Design review of a minibinder against a DUF4387 protein

The target was a DUF4387 domain-containing protein from Bacillota, possibly a single domain of it, with this sequence: MRLMDYAEVIRSKNASPFITTLDIFFSDGEKYQTVRDSEAITPQAIAELYKIPLEDVLGIWFVDECLGIKISFLKPVPSDDPTCADLYGAQQSSPLFELNID

The starting design was a helical minibinder of 90 residues: LSKLDFKEFVKKYKKQNRDVLIFRILRFIVVTSPDEEEAREDVREILSLAFDEKLYEVVKEEAKFLSEKNREIILKIADEVREEEKKLNQ

Backbone model:
Amino acid sequence: MRLMDYAEVIRSKNASPFITTLDIFFSDGEKYQTVRDSEAITPQAIAELYKIPLEDVLGIWFVDECLGIKISFLKPVPSDDPTCADLYGAQQSSPLFELNID
Amino acid sequence: LSKLDFKEFVKKYKKQNRDVLIFRILRFIVVTSPDEEEAREDVREILSLAFDEKLYEVVKEEAKFLSEKNREIILKIADEVREEEKKLNQ
Repeated sequence: MRLMDYAEVIRSKNASPFITTLDIFFSDGEKYQTVRDSEAITPQAIAELYKIPLEDVLGIWFVDECLGIKISFLKPVPSDDPTCADLYGAQQSSPLFELNID
Repeated sequence: LSKLDFKEFVKKYKKQNRDVLIFRILRFIVVTSPDEEEAREDVREILSLAFDEKLYEVVKEEAKFLSEKNREIILKIADEVREEEKKLNQ
């Protein structure tokens, strides 16, 4: 099953010019615990998903009392390739939708 | 995609526990945000999108259990949004 099958809402935000933050909210404690305990959301998984260095994943916070997960990472550095700017669009949460949860 | 579109979700969520979920999101934001100004902007956006008098009453009741700082952030903005909604209905 995919993260979008568990999460009620996923929110993306530019926390600064250089930082993207992704917030994942669950309406159900069992769904939250399944995702948390699956260990599918890791710095390595985020780095692969967003095509960034592992060290650019700034943190992942599991906030049990809110049934929420916060993920922060440095935005991919633009290259001379004009198509790299596509990753900075409004749909920064889209790669998370398809993340497999075991 | 409306389920995963945050703005549409906040506006359209009609389940019995809507207001509690929205308050939980507000709490998440103030607890986890590294920057107070960004937290205030996020709280305002969500309250403006979802505002009604029932949400306002839930927010007033539930905020009593937050830290003094986080309570001030949420309640001040809830009062401001409520006043803005009243002006729009005049």

The site lay mostly on the target's strands, where V9, I10, F25, V63, L67 and I69 mixed with the charged E8, R11, K13, D23 and K70. Helices contributed M4, E65, C66 and F97, and loops added A7 and S27. Nothing was tested at the bench; all structures and binding effects came from a model. Each step made substitutions in the binder and was compared with the parent sequence, the best design up to that point.

Step 1 made I25M/T32W/D42Y. In the binder's second helix, I25 had rested on target F25 and T32 on target K70, while D42 in the third helix had formed salt bridges with target R11 and K13. The variant was predicted to bind far more weakly, and the model could not place it reliably. Lost charge pairing or crowding by tryptophan could have been responsible.

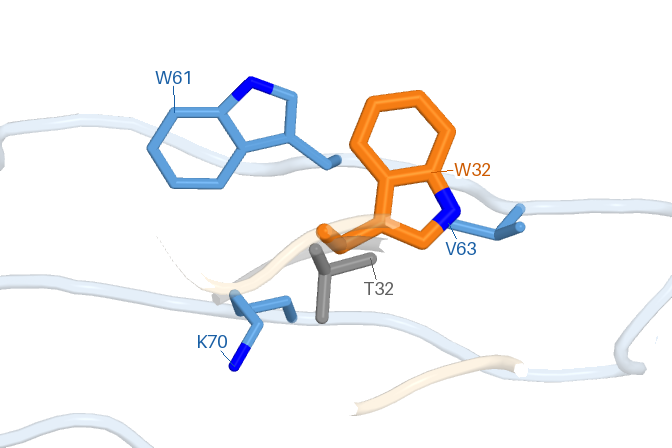
T32W near target W61, V63 and K70, with the old side chain gray, the new one orange and target residues blue. Throughout, dashed lines are the polar contacts of just the one model drawn; some don't hold up in repeat predictions, and the text doesn't count them.

Step 2 tried L4Y/F6A/I25M. Binder L4, in the opening loop, had touched target M4 and F97; F6, in the first helix, had lain against target V9 and R11; and I25 had met target F25. The modelled interaction got much weaker, with no dependable arrangement of the chains. Several hydrophobic contacts changed shape together, so none could be singled out.

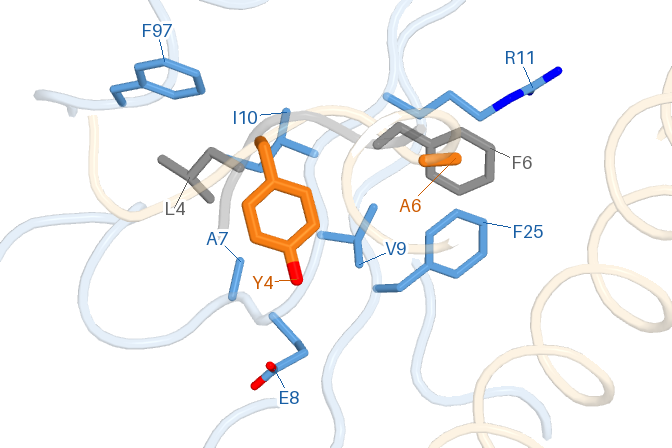
L4Y/F6A beside target residues A7 to R11, F25 and F97.

In step 3, L21Y/F28A changed the second helix. L21 had only grazed target E8 and F26, whereas F28 had nestled among target D23, F25, V63, C66, G68, I69 and K70. This design scored far below the parent sequence and had no trustworthy bound structure. Alanine probably left the space around F28 unfilled, though the tyrosine may also have contributed.

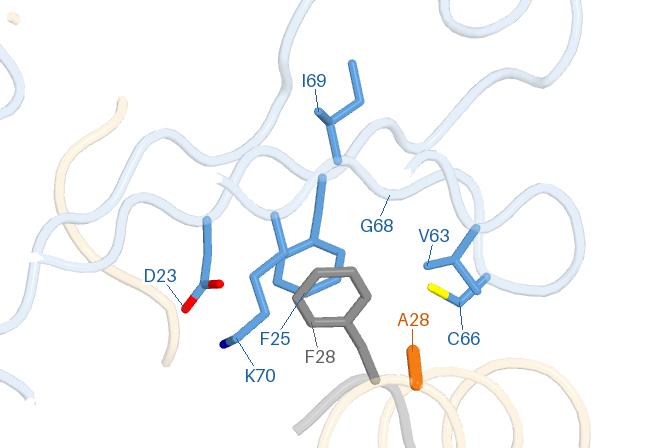
F28A among target D23, F25, V63, C66, G68, I69 and K70.

Step 4 paired L4K/N70Y. L4 had sat against target M4 and F97, and N70, in the binder's fifth helix, had made no lasting target contact. The pair was predicted to weaken binding greatly, leaving the binder's position uncertain. A charge beside that greasy patch was the likelier cause, but an effect of N70Y on the fold remained possible.

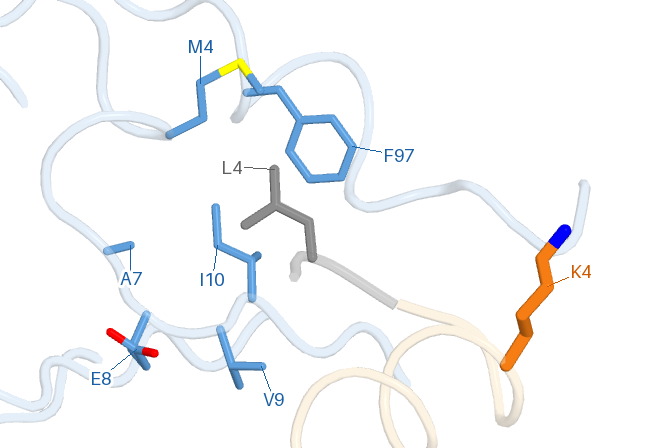
L4K with target M4, A7 to I10 and F97.

Step 5 introduced L4M/F28Q/E38K. L4 had covered target M4 and F97, F28 had filled the pocket around target F25 and V63, and E38, in the third helix, had touched target A15. Predicted binding was far weaker, and no reliable complex emerged. Glutamine may have suited the pocket poorly, and the reversed charge may have been repelled by target K13.

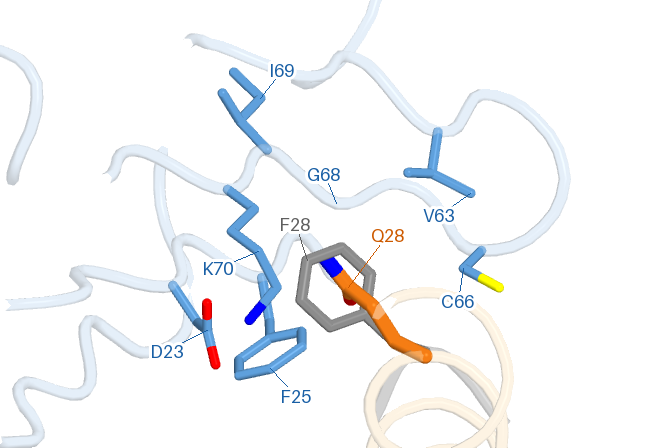
F28Q with the target residues around F25, V63 and K70.

Step 6 made I25K alone, where isoleucine had leaned on the ring of target F25. The design scored far below the parent sequence, and its placement became unreliable. The likely reason was that a flexible, charged chain could not replace a compact hydrophobic one against an aromatic ring.

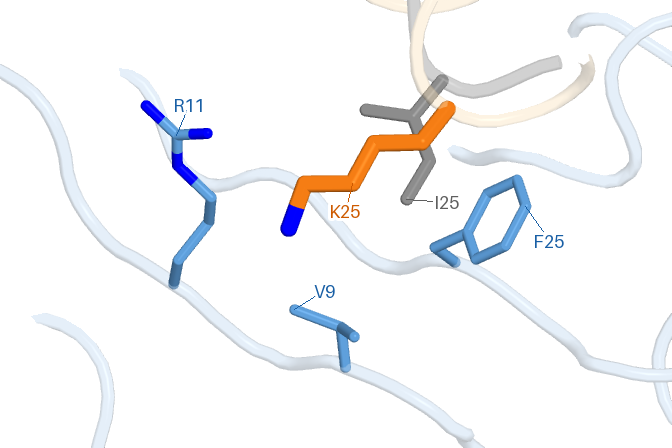
I25K beside target V9, R11 and F25.

Step 7 combined F28Q/D42T, replacing the ring in the target's F25 and V63 pocket and the acid paired with target R11 and K13. The modelled interaction got far weaker, without a credible bound arrangement. Hydrophobic burial and charge pairing were both plausible losses, and their shares could not be separated.

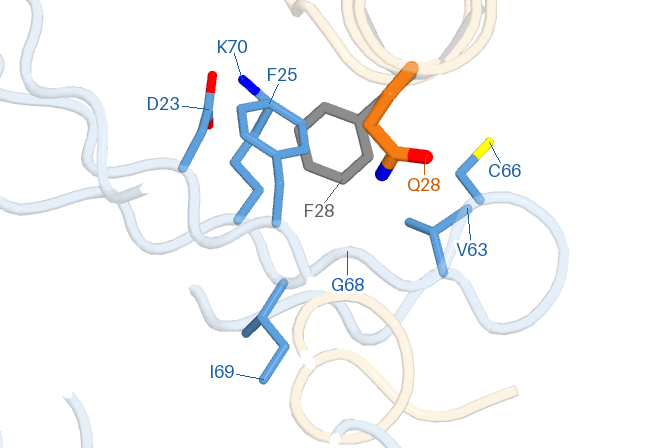
F28Q facing target D23, F25, V63, C66, G68, I69 and K70.

Step 8 was R24I, in the second helix. The arginine had lain along target C66 and L67 and hydrogen-bonded to the backbone of target F26. The substitution was predicted to weaken binding sharply, and the model settled on no dependable complex. Isoleucine probably lacked the reach, and it had no polar tip.

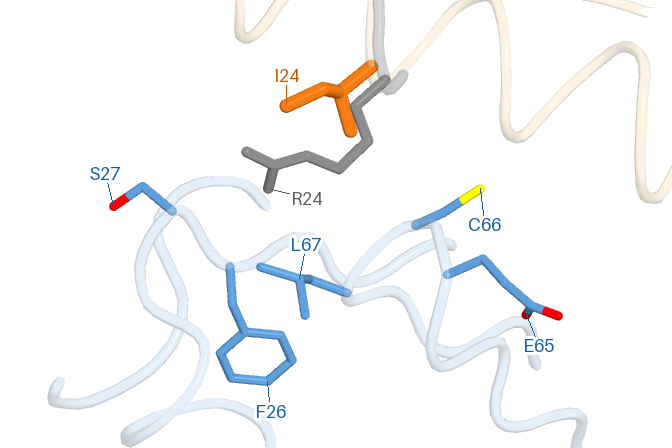
R24I near target F26, S27 and E65 to L67.

Step 9 made K3R/F6W/D42H. K3, in the opening loop, had touched target E8 and hydrogen-bonded to the backbone of target A7. F6 had met target V9 and R11, and D42 had paired with target R11 and K13. The variant was predicted to bind much more weakly and could not be positioned with confidence. Removing the acid was again a suspect, as was the larger ring.

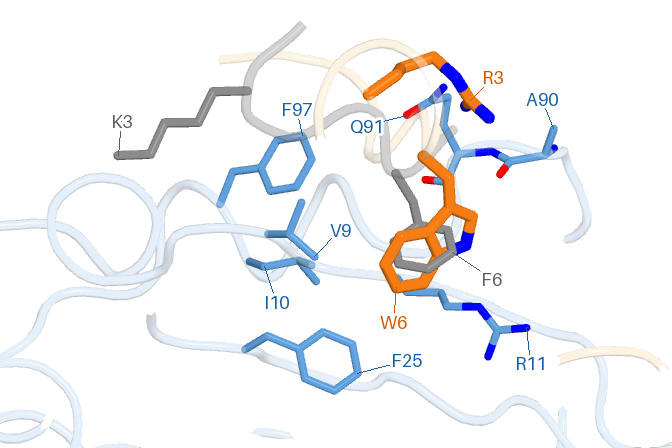
F6W and K3R with target V9 to R11, F25, A90, Q91 and F97.

Step 10 tried R24L, at the arginine that had contacted target F26, C66 and L67. It scored below the parent sequence. Leucine only brushed target E65, C66 and L67, and the binder shifted: its L21 gained target E8, but F6 lost V9, F9 lost E8 and E38 lost A15. Leucine seemed too short to replace arginine, though its better fit to a helix may explain why it cost less than isoleucine.

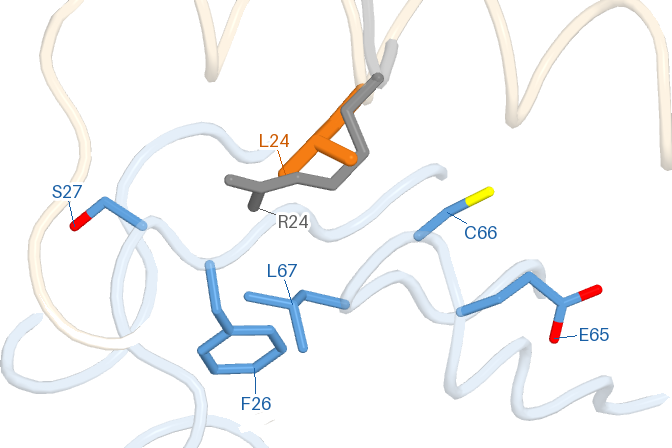
R24L with target F26, S27, E65, C66 and L67.

Step 11 made F28D alone, at the ring enclosed by target F25, V63 and their neighbours. The modelled interaction became far weaker, and no reliable placement remained. This isolated the importance of F28: a short acid probably left a cavity and brought a like charge near target D23.

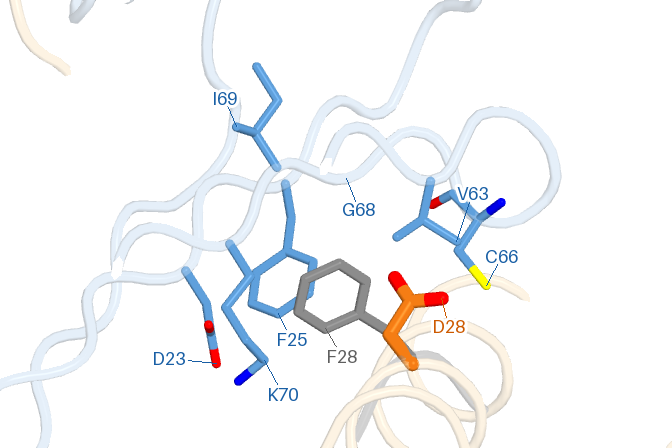
F28D among target D23, F25, V63, C66, G68, I69 and K70.

Step 12 introduced D5S/L21F/V31L. Neither D5 in the opening loop nor V31 in the second helix had touched the target consistently, and L21 had skimmed target E8 and F26. The design was predicted to bind more tightly and became the parent sequence. F21 lay against target E8, V9, F25 and S27, L31 lightly touched target E65 and C66, and S5 stayed clear. Binder R27 also gained a hydrogen bond to the backbone of target E65. Added hydrophobic coverage may have helped, but no substitution was tested alone.

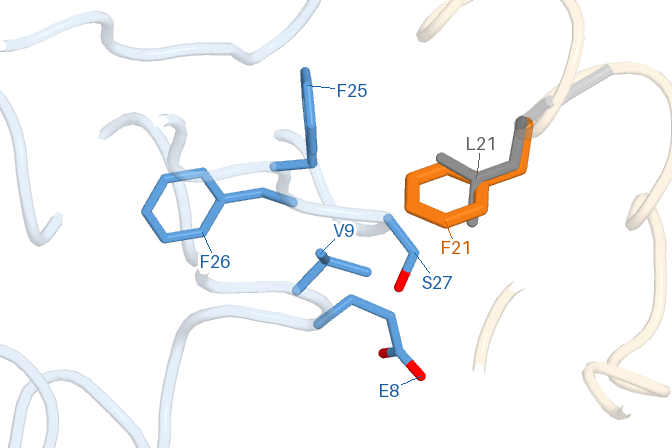
L21F beside target E8, V9 and F25 to S27.

Step 13 made F6L/F21V. F6 had contacted target V9 and R11, and the new F21 had spanned target E8, V9, F25 and S27. The modelled interaction got stronger, and both substitutions were carried forward. L6 kept only V9 and V21 only S27, and binder K15 lost a salt bridge to target E8. However, binder L4 gained packing on target M4 and I10 and a backbone-to-backbone hydrogen bond with I10. The smaller side chains may have let the opening loop settle against that strand; evidently a ring at 21 was dispensable.

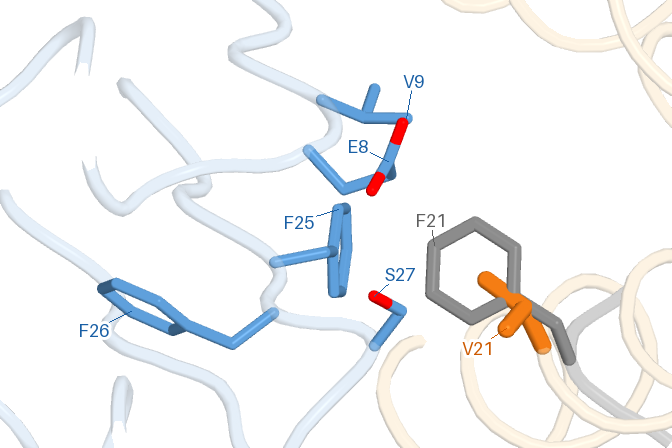
F21V beside target E8, V9, F25, F26 and S27.

Step 14 was L1S, at a terminal leucine that had made glancing contact with target S94 and F97. It scored above the parent sequence and replaced it. The serine held no steady contact, but binder Y13 now touched target S27, and binder N17 hydrogen-bonded to that residue's backbone. A polar residue may have suited the exposed end, although local contacts did not explain the gain.

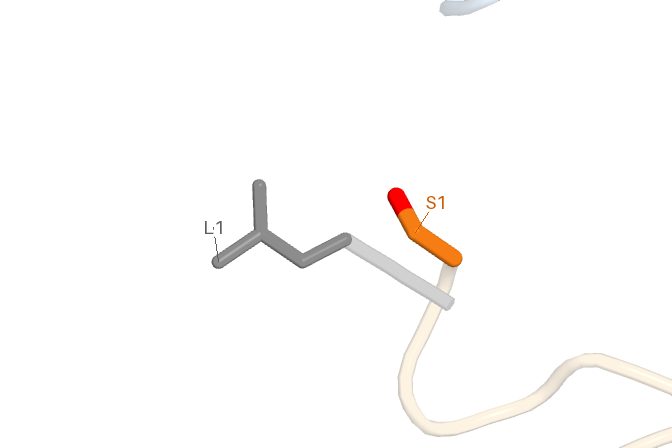
L1S, with no target residue close enough to be drawn.

Step 15 tried R24V. In this parent sequence the arginine had rested on target C66 and L67. Valine was predicted to weaken binding greatly, and the complex became too uncertain to interpret. As arginine no longer showed its hydrogen bond to F26, reach and helix preference seemed a better explanation across valine, isoleucine and leucine than that bond alone.

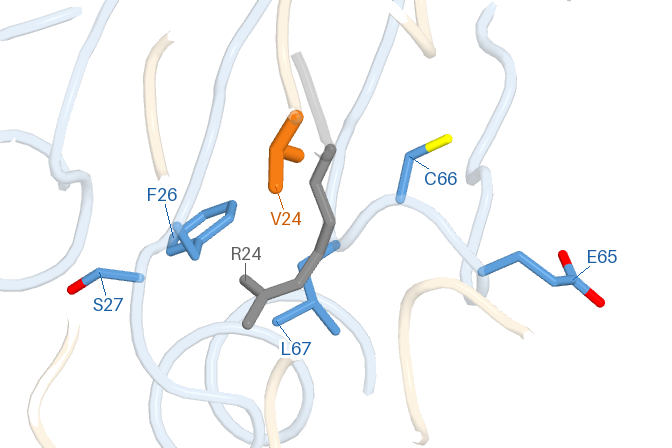
R24V near target F26, S27 and E65 to L67.

Step 16 made S2N in the opening loop, where serine had just reached target F97. Predicted binding was about the same, and the parent sequence was kept. N2 hydrogen-bonded to target S93 and the backbone of target I10, and binder L4 gained target V9. The new bonds may merely have replaced bonds to water.

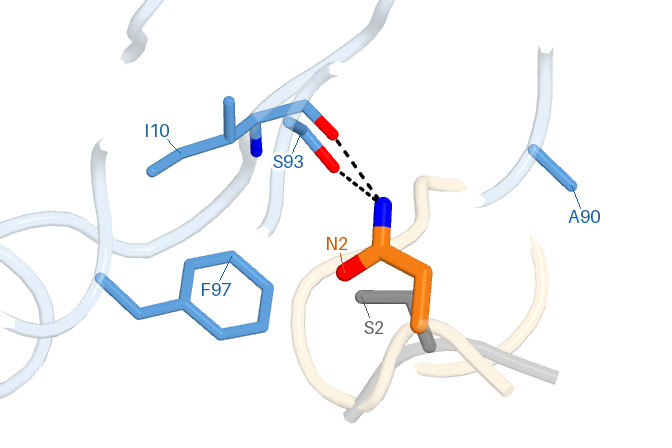
S2N with target I10, A90, S93 and F97.

Step 17 combined K3P/V59I. K3 had by then lain against target M4, while V59, in the fourth helix, had no persistent target contact. The modelled interaction got weaker. I59 stayed off the interface, and P3 touched target M4, A7, I10 and F97. Binder L4 lost its packing on M4, I10 and F97 and gained a backbone hydrogen bond with target E8. Proline appeared to displace the leucine from its patch, though V59I was not tested separately.

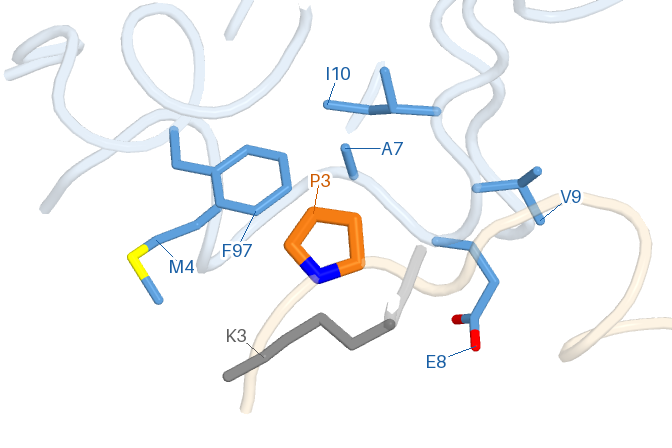
K3P with target M4, A7 to I10 and F97.

The best design was the one from step 14, carrying L1S/D5S/F6L/L21V/V31L. It scored far above the starting design and had a confidently predicted interface. Its sequence was: SSKLSLKEFVKKYKKQNRDVVIFRILRFIVLTSPDEEEAREDVREILSLAFDEKLYEVVKEEAKFLSEKNREIILKIADEVREEEKKLNQ

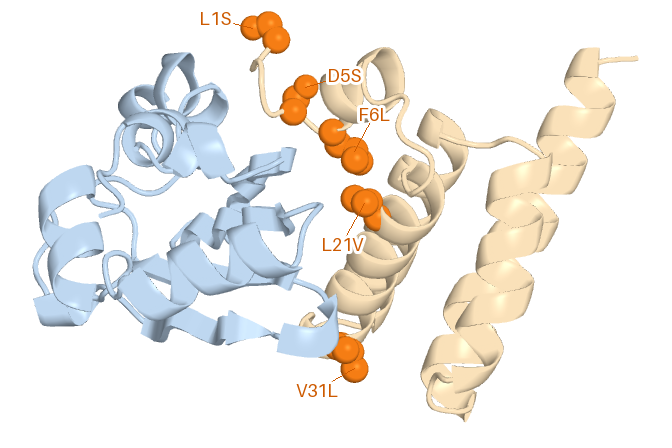
The whole final complex, with the target pale blue, the binder pale orange and side chains that differ from the start as orange spheres.

The predictions favored an interface built on the binder's second helix: an aromatic F28 in the pocket around target F25 and V63, a hydrophobic I25 against target F25, and a long R24 along target C66 and L67. Single substitutions supported each of these. On less direct evidence, they favored L4 on target M4, I10 and F97, with its backbone bonded to I10, and acids at binder 38, 42 and 45 facing target R11 and K13. Serine at 1 helped, and the modest hydrophobic residues at 6, 21 and 31 arrived in favorable combinations. The changes to avoid were charge at 25 or 28 and shorter aliphatic side chains at 24, and probably also loss of the acid at 42 or anything that pushed L4 off its patch.